# Fitting an antibody to the aromatic face of a cold-shock protein

How do you cover exposed aromatic rings while also satisfying the charges around them? That is the problem posed by this cold-shock protein from Streptomycetaceae. Its strands display W13, F20, F22 and F37, bordered by polar residues and a stretch running from R65 to Q71. All structures and binding outcomes here are computed predictions, and none comes from an assay.

The target: MSYDNKAEGQVKWFNSEKGFGFIAQDSEPDKPLPDVFVHYSAIIVEPGKYRELVDGQRVRFLITRGQKGLQAEEVEPLSKPVQGAHHRH

The starting antibody Fv: VH: QVQLQESGPGLVKPSETLSLTCTVSGGSSIRRDDLFGWIRQPPGKGLEWIGSILGSGVTYYNPSLKSRVTISVDTSKNQFSLKMNSMTAADTAVYYCAREDFDDIKGGKFNFVFFIAYWGQGTLVTVSS VL: QSALTQPPSVSGAPGQRVAISCTGSSANIGGGIFVHWYQQLPRTAPKLLIYGSDKRPSGVPDRFSGSQSGTSASLVITGLQPEDEADYFCQSDDTSTDSEVFGTGTKVTVL

Here is the predicted structure of the unmutated complex.
Amino acid sequence: MSYDNKAEGQVKWFNSEKGFGFIAQDSEPDKPLPDVFVHYSAIIVEPGKYRELVDGQRVRFLITRGQKGLQAEEVEPLSKPVQGAHHRH
Amino acid sequence: QVQLQESGPGLVKPSETLSLTCTVSGGSSIRRDDLFGWIRQPPGKGLEWIGSILGSGVTYYNPSLKSRVTISVDTSKNQFSLKMNSMTAADTAVYYCAREDFDDIKGGKFNFVFFIAYWGQGTLVTVSS
Amino acid sequence: QSALTQPPSVSGAPGQRVAISCTGSSANIGGGIFVHWYQQLPRTAPKLLIYGSDKRPSGVPDRFSGSQSGTSASLVITGLQPEDEADYFCQSDDTSTDSEVFGTGTKVTVL
């Protein structure tokens, strides 16, 4: 089933050792949206890649009601894997 | 090894603003992923969470107190602060600052937890008419 | 707001077993959200005792154990000792209010 409720945003920060961070949702300047908690277990990765994000990375995700406010699920990195994005792996 | 110390006035007049600071020591500087909290306990009563703040500045507030509470962090001073407006006698309590730790734990609805790992000694704040 | 419910007190003789219940709702414990336990000795700050419902931090004796099922969590103290006389609080998150919530507290008395 496909829902048109996916959000997009930019990783505000991510701590790769602890495996969590926050996403700043895309919003209009006069209609700010809350930051969204992300845990590494919610990150969609290709087999063999680390479940991690980097500061500033573009992402698409579902928002759910989390343990401490909004939480991201099914987090899909939008950066292209063919360039620069592989230097950490 | 992390140590937390509350500081501020022990006496506040009704209708005035409480201002408390917690100094964090015994570890590295406050990081954006460090979560800190304020909890209070009226004499002889239970614990009430006031709110929490990440080193990044993200805040969480008890809805029943949110209209009069502001929590802030100053990473350059390794401190975070509580301001609570419009104090009344009902706000007389021991105020604790705290640090929460994070752990991955499977088997629940969420595969992680935050829990209060370190508590300050607490400071009694009396609201006197 | 809504607190987790604990018995006001429990008691036992040295060496005995006591259990402390912590009952919540579908918005917290019943929703599968983990429970933490804190020990507060007289006139002191609380101290972490159990986190994630059943995990003991370093330095906590193995006579303390925790569990969670349904809308409730439980703290068990076996081999009760005089120094276990304290107030015990459970704590969880409540997703309906985006709050950290504490239990009402239980005084353990060692007879």

Antibody residues carry VH or VL, and unprefixed residues belong to the target. Numbering is sequential along each chain rather than following an antibody scheme.

## 1. VH D33E and VH F112Y

Is this variant predicted to bind more strongly or more weakly than the start? More strongly, so both substitutions carry forward.

In CDR-H1, the longer glutamate still lies against W13, N15 and F20 and hydrogen-bonds to N15. In CDR-H3, tyrosine keeps the phenylalanine's contacts with F37, H39, Q67 and Q71 and adds a hydrogen bond to Q71. Either change could be responsible.

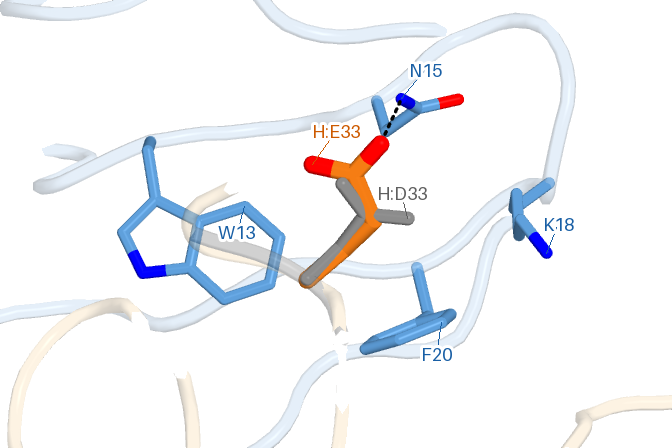
VH D33E beside W13, N15, K18 and F20, with the old side chain gray, the new one orange and target residues blue. Throughout, dashed lines are the polar contacts of just the one model drawn; the discussion ignores those that don't recur across predictions.

## 2. VH S56K and VL E100N

Does this pair sacrifice predicted binding strength? Yes, severely, and it is dropped.

The variant has no reliable pose, so any explanation rests on the earlier structure. There, the small VH S56 in CDR-H2 sits against W13, where lysine may not fit. VL E100 in CDR-L3 forms a salt bridge with K68, which neutral asparagine cannot replace.

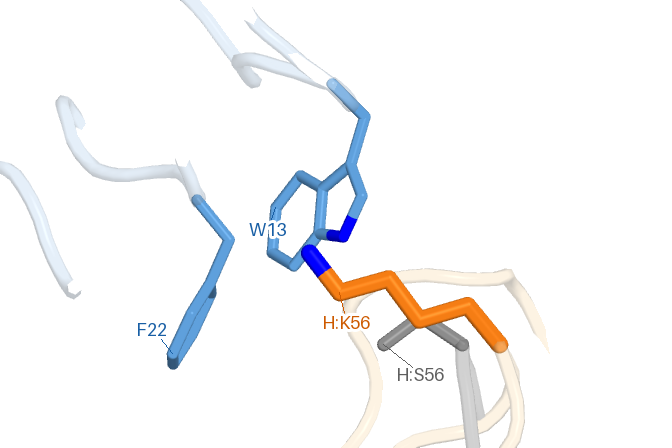
VH S56K near W13 and F22, with the variant laid onto the earlier design's pose.

## 3. VL S96V and VL D98F

Are these substitutions likely to harm binding? No, they are likely beneficial, and both stay.

VL position 96 goes from grazing R65 to hydrogen-bonding with it through the backbone. VL F98 gives up the aspartate's salt bridge to R65 and hydrogen bond to the G69 backbone, resting instead against R65, K68 and G69. Arginine and lysine have long hydrocarbon stems, and covering them may be worth more than an exposed charge pair.

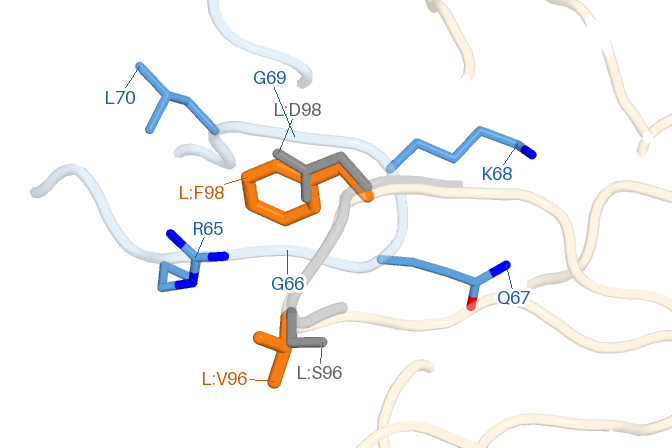
VL D98F and VL S96V along the target stretch from R65 to L70.

## 4. VH R32K and VH F114L

Would this variant be expected to bind less well than the best design so far? Yes, far less well, so it is discarded.

VH K32 still touches W13 but lacks the arginine's salt bridge to D55. In CDR-H3, VH F114 spans F20, F37 and K68, whereas leucine reaches only K68. Losing that ring-to-ring packing is a plausible cause, though the pair does not isolate it.

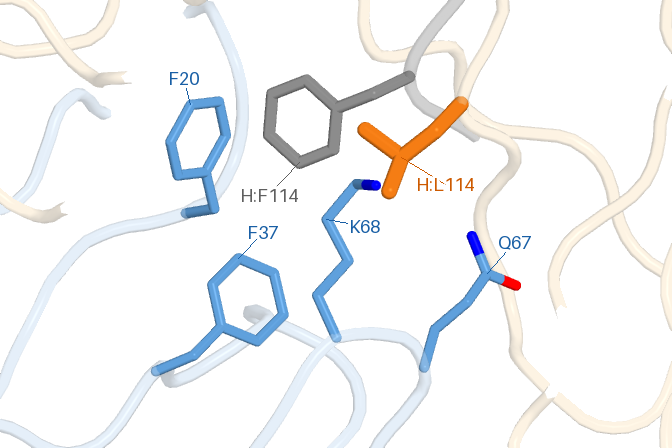
VH F114L beside F20, F37, Q67 and K68.

## 5. VH F110S and VL F98M

Does predicted binding rise after these changes? No, it falls sharply, and neither is kept.

VH F110 covers G66, Q67 and Q71, while serine offers just a hydrogen bond to Q67. Methionine at VL 98 keeps R65 and G69 but trades K68 for L70. New polar contacts elsewhere apparently cannot make up for removing broad, flat side chains from this stretch.

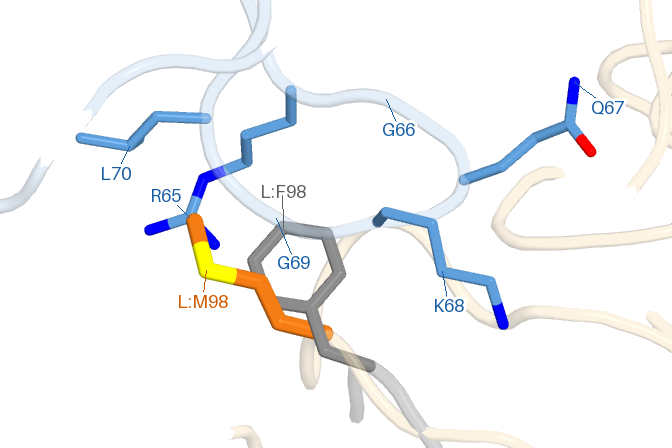
VL F98M beside the target residues from R65 to L70.

## 6. VH L54F and VH Y112F

Is the modelled binding stronger or weaker with this pair? Stronger, making this the best design so far.

In CDR-H2, VH L54 touches only F22, but phenylalanine reaches F20 too, plausibly covering the aromatic patch better. VH 112 returns to its original residue, keeping its packing and losing the hydrogen bond to Q71. That bond therefore looks dispensable.

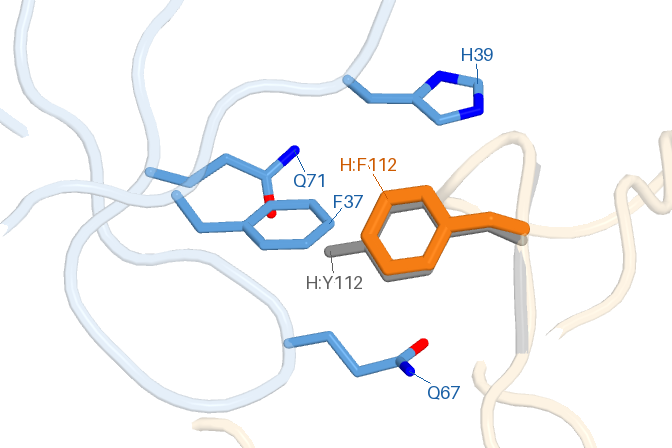
VH Y112F among F37, H39, Q67 and Q71.

## 7. VH R32K, VH E33G and VH F102Q

Does this trio cost binding strength in the model? Yes, a great deal, and it is set aside.

VH K32 again lacks the D55 salt bridge. Glycine at VH 33 loses the packing on W13, K18 and F20 and the hydrogen bond to N15, leaving a backbone hydrogen bond to K18. VH Q102 keeps F20 but loses K18. Together they probably leave this edge of the patch poorly covered.

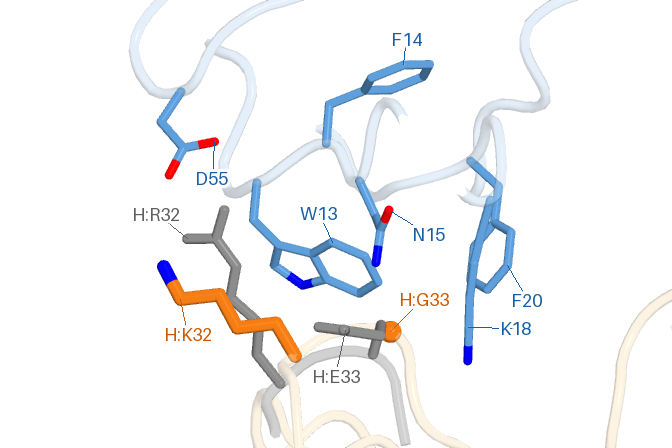
VH E33G and VH R32K near W13, N15, K18, F20 and D55.

## 8. VH R31F and VL D93N

Is this pair likely to hurt binding? No, it is likely neutral, and the best design so far stands.

Neither residue at VH 31 makes lasting contact with the target. VL N93 loses the aspartate's packing on Q67 and salt bridge to K68, but hydrogen-bonds to the Q67 backbone. A new salt bridge between VH D34 and K18 may help offset the loss.

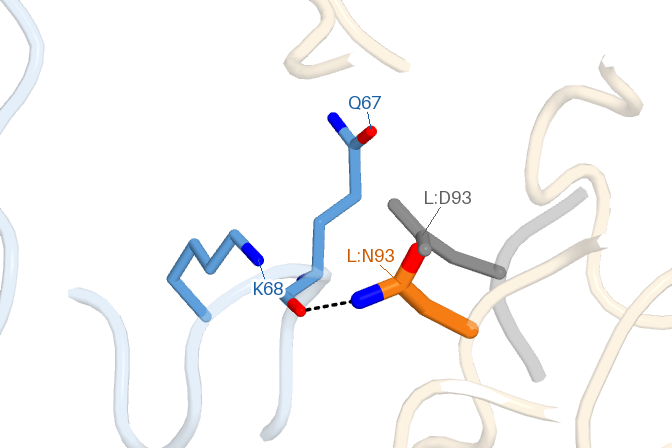
VL D93N beside Q67 and K68.

## 9. VH R32K, VH F112I and VL T97D

Would these substitutions leave a poorer predicted binder? Yes, and they are not adopted.

This time VH K32 keeps both W13 and the D55 salt bridge, while VL 97 loses only a glancing contact with R65. Isoleucine at VH 112 retains F37 and H39 and gains F20, but leaves Q67 and Q71. VH F110 loses those glutamines too, suggesting that a ring at VH 112 helps seat this part of CDR-H3.

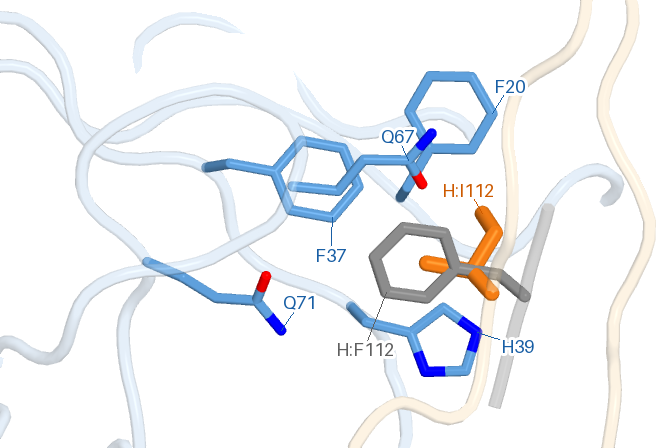
VH F112I near F20, F37, H39, Q67 and Q71.

## 10. VH R32K and VH V58I

Does computed binding rise here? No, it stays about level, so nothing carries forward.

VH K32 again preserves the W13 and D55 contacts. In CDR-H2, the slightly larger VH I58 stays on F22 but loses the valine's contact with D35. Lysine thus seems tolerable at VH 32, pointing suspicion toward the accompanying substitutions in rounds 4, 7 and 9.

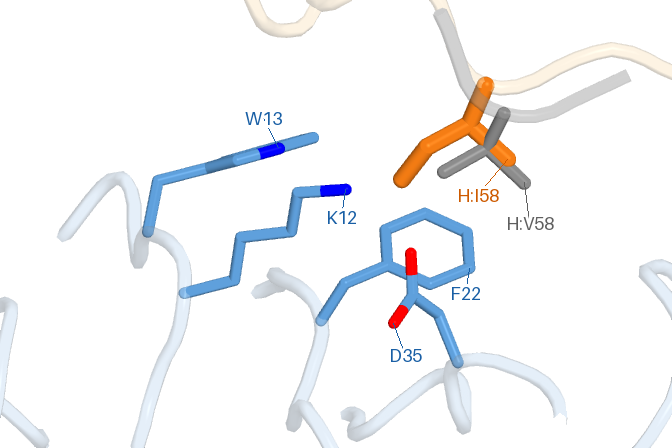
VH V58I near K12, W13, F22 and D35.

## 11. VH V58I, VH Y60F and VL T95I

Is this a stronger or weaker predicted binder than the best design so far? Stronger, and all three substitutions are kept.

VH I58 now touches both F22 and D35, as valine does. Without its hydroxyl, the ring at VH 60 adds F22 to its K68 contact. VL I95 keeps the backbone hydrogen bond to R65 and adds packing on R65 and G66. Given round 10, these last two nonpolar replacements seem the likelier contributors.

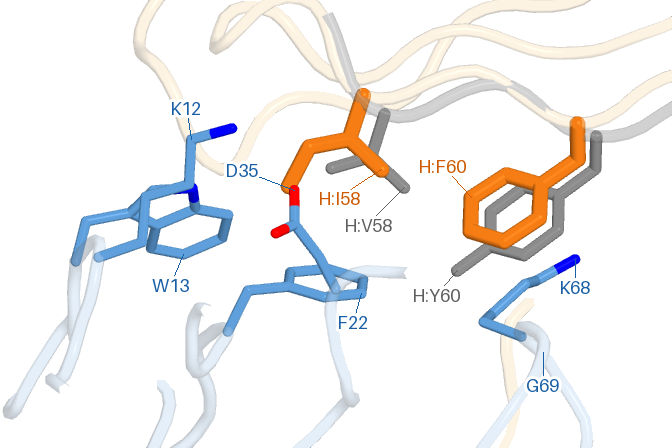
VH V58I and VH Y60F near W13, F22, D35 and K68.

## 12. VH F60L and VH F112W

Do these substitutions give up predicted strength? No, it is roughly preserved, but without a gain they are left behind.

VH L60 keeps K68 and loses F22. VH W112 holds F37, H39 and Q67 while exchanging Q71 for K68, so a larger ring appears to fit. VH F54 also loses W13 and F20, and the contacts do not explain why this costs so little.

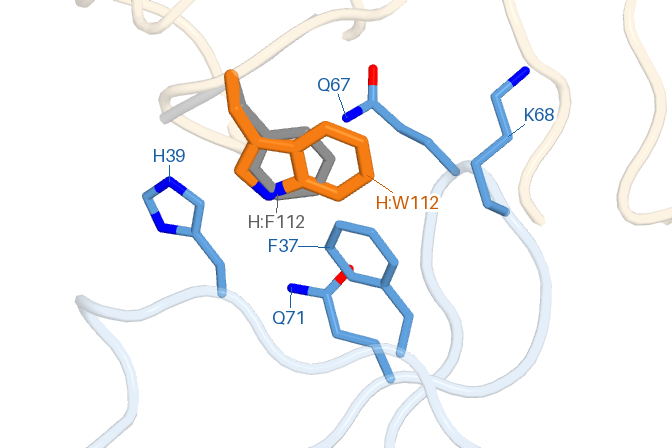
VH F112W beside F37, H39, Q67, K68 and Q71.

## 13. VH L35F and VH D104E

Is binding likely to suffer from this pair? No, the predicted effect is about neutral, and the design stays unchanged.

VH 35 touches K68 as either leucine or phenylalanine. In CDR-H3, the longer VH E104 moves its hydrogen bond from H39 to Y40 and also leans on that tyrosine. This looks like an even exchange of polar partners.

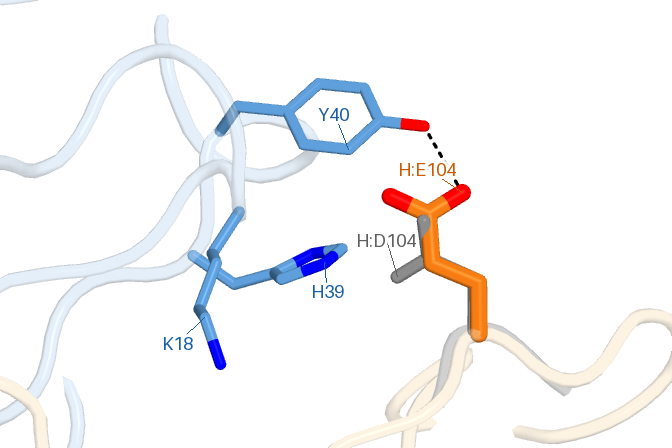
VH D104E near K18, H39 and Y40.

## 14. VH E33H and VH F110Y

Is this variant expected to bind less well? No, about as well, so the best design so far remains.

VH H33 reproduces the glutamate's packing and hydrogen bond to N15, suggesting that negative charge is not essential there. VH Y110 still covers G66, Q67 and Q71, and its added hydrogen bond to the R65 backbone brings no evident benefit.

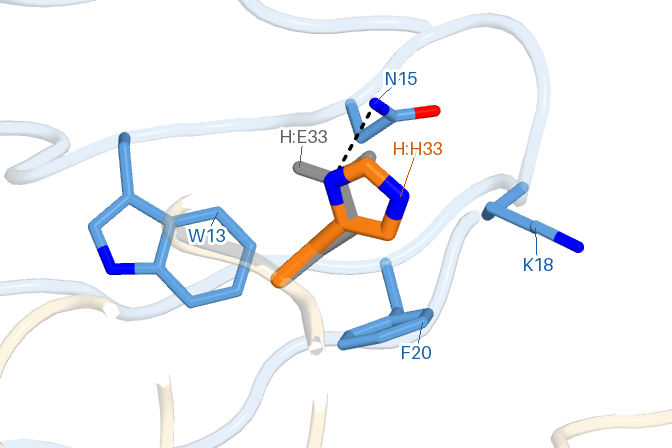
VH E33H beside W13, N15, K18 and F20.

## 15. VH F54K and VH R99K

Does predicted binding climb with these lysines? No, it drops steeply, and both are rejected.

No dependable pose emerges. Beforehand, VH F54 lies across W13, F20 and F22, where a charged amine would be a poor substitute. VH R99 in CDR-H3 already sits near the like-charged K18, and lysine keeps that charge. The lost ring is therefore the likelier cause.

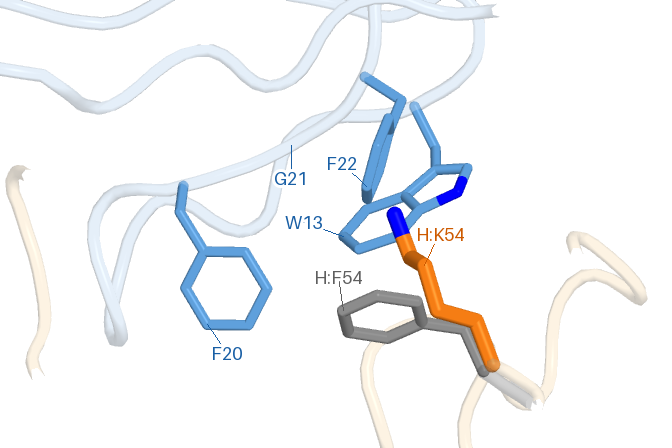
VH F54K near W13, F20 and F22, with the variant laid onto the earlier design's pose.

## What this target wants

The best design overall comes from round 11, with a confidently modelled interface and far better predicted binding than the start. It carries VH D33E, L54F, V58I and Y60F, plus VL T95I, S96V and D98F.

Its sequence: VH: QVQLQESGPGLVKPSETLSLTCTVSGGSSIRREDLFGWIRQPPGKGLEWIGSIFGSGITFYNPSLKSRVTISVDTSKNQFSLKMNSMTAADTAVYYCAREDFDDIKGGKFNFVFFIAYWGQGTLVTVSS VL: QSALTQPPSVSGAPGQRVAISCTGSSANIGGGIFVHWYQQLPRTAPKLLIYGSDKRPSGVPDRFSGSQSGTSASLVITGLQPEDEADYFCQSDDIVTFSEVFGTGTKVTVL

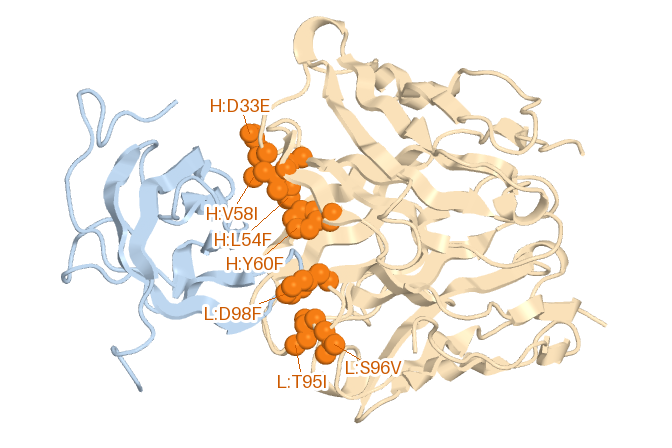
The final complex, with the target pale blue, the binder pale orange and side chains that differ from the start as orange spheres.

Since substitutions come in groups, the preference at any single position is an inference. The predictions favor phenylalanine at VH 54 and 114 over the aromatic patch, with nonpolar support from VH 58 and 60. They also favor rings at VH 110 and 112, where several aromatic types fit, and hydrophobic residues at VL 95, 96 and 98 along R65 to G69.

Around that core, the favored design has a positive residue at VH 32 for D55, a side chain at VH 33 that packs and hydrogen-bonds to N15, a small serine at VH 56, and VL E100 paired with K68. The changes to avoid are those seen in the weaker predicted binders: lysine against the aromatic patch, glycine at VH 33, neutralizing VL E100, and replacing the contacting CDR-H3 rings with smaller or nonaromatic side chains.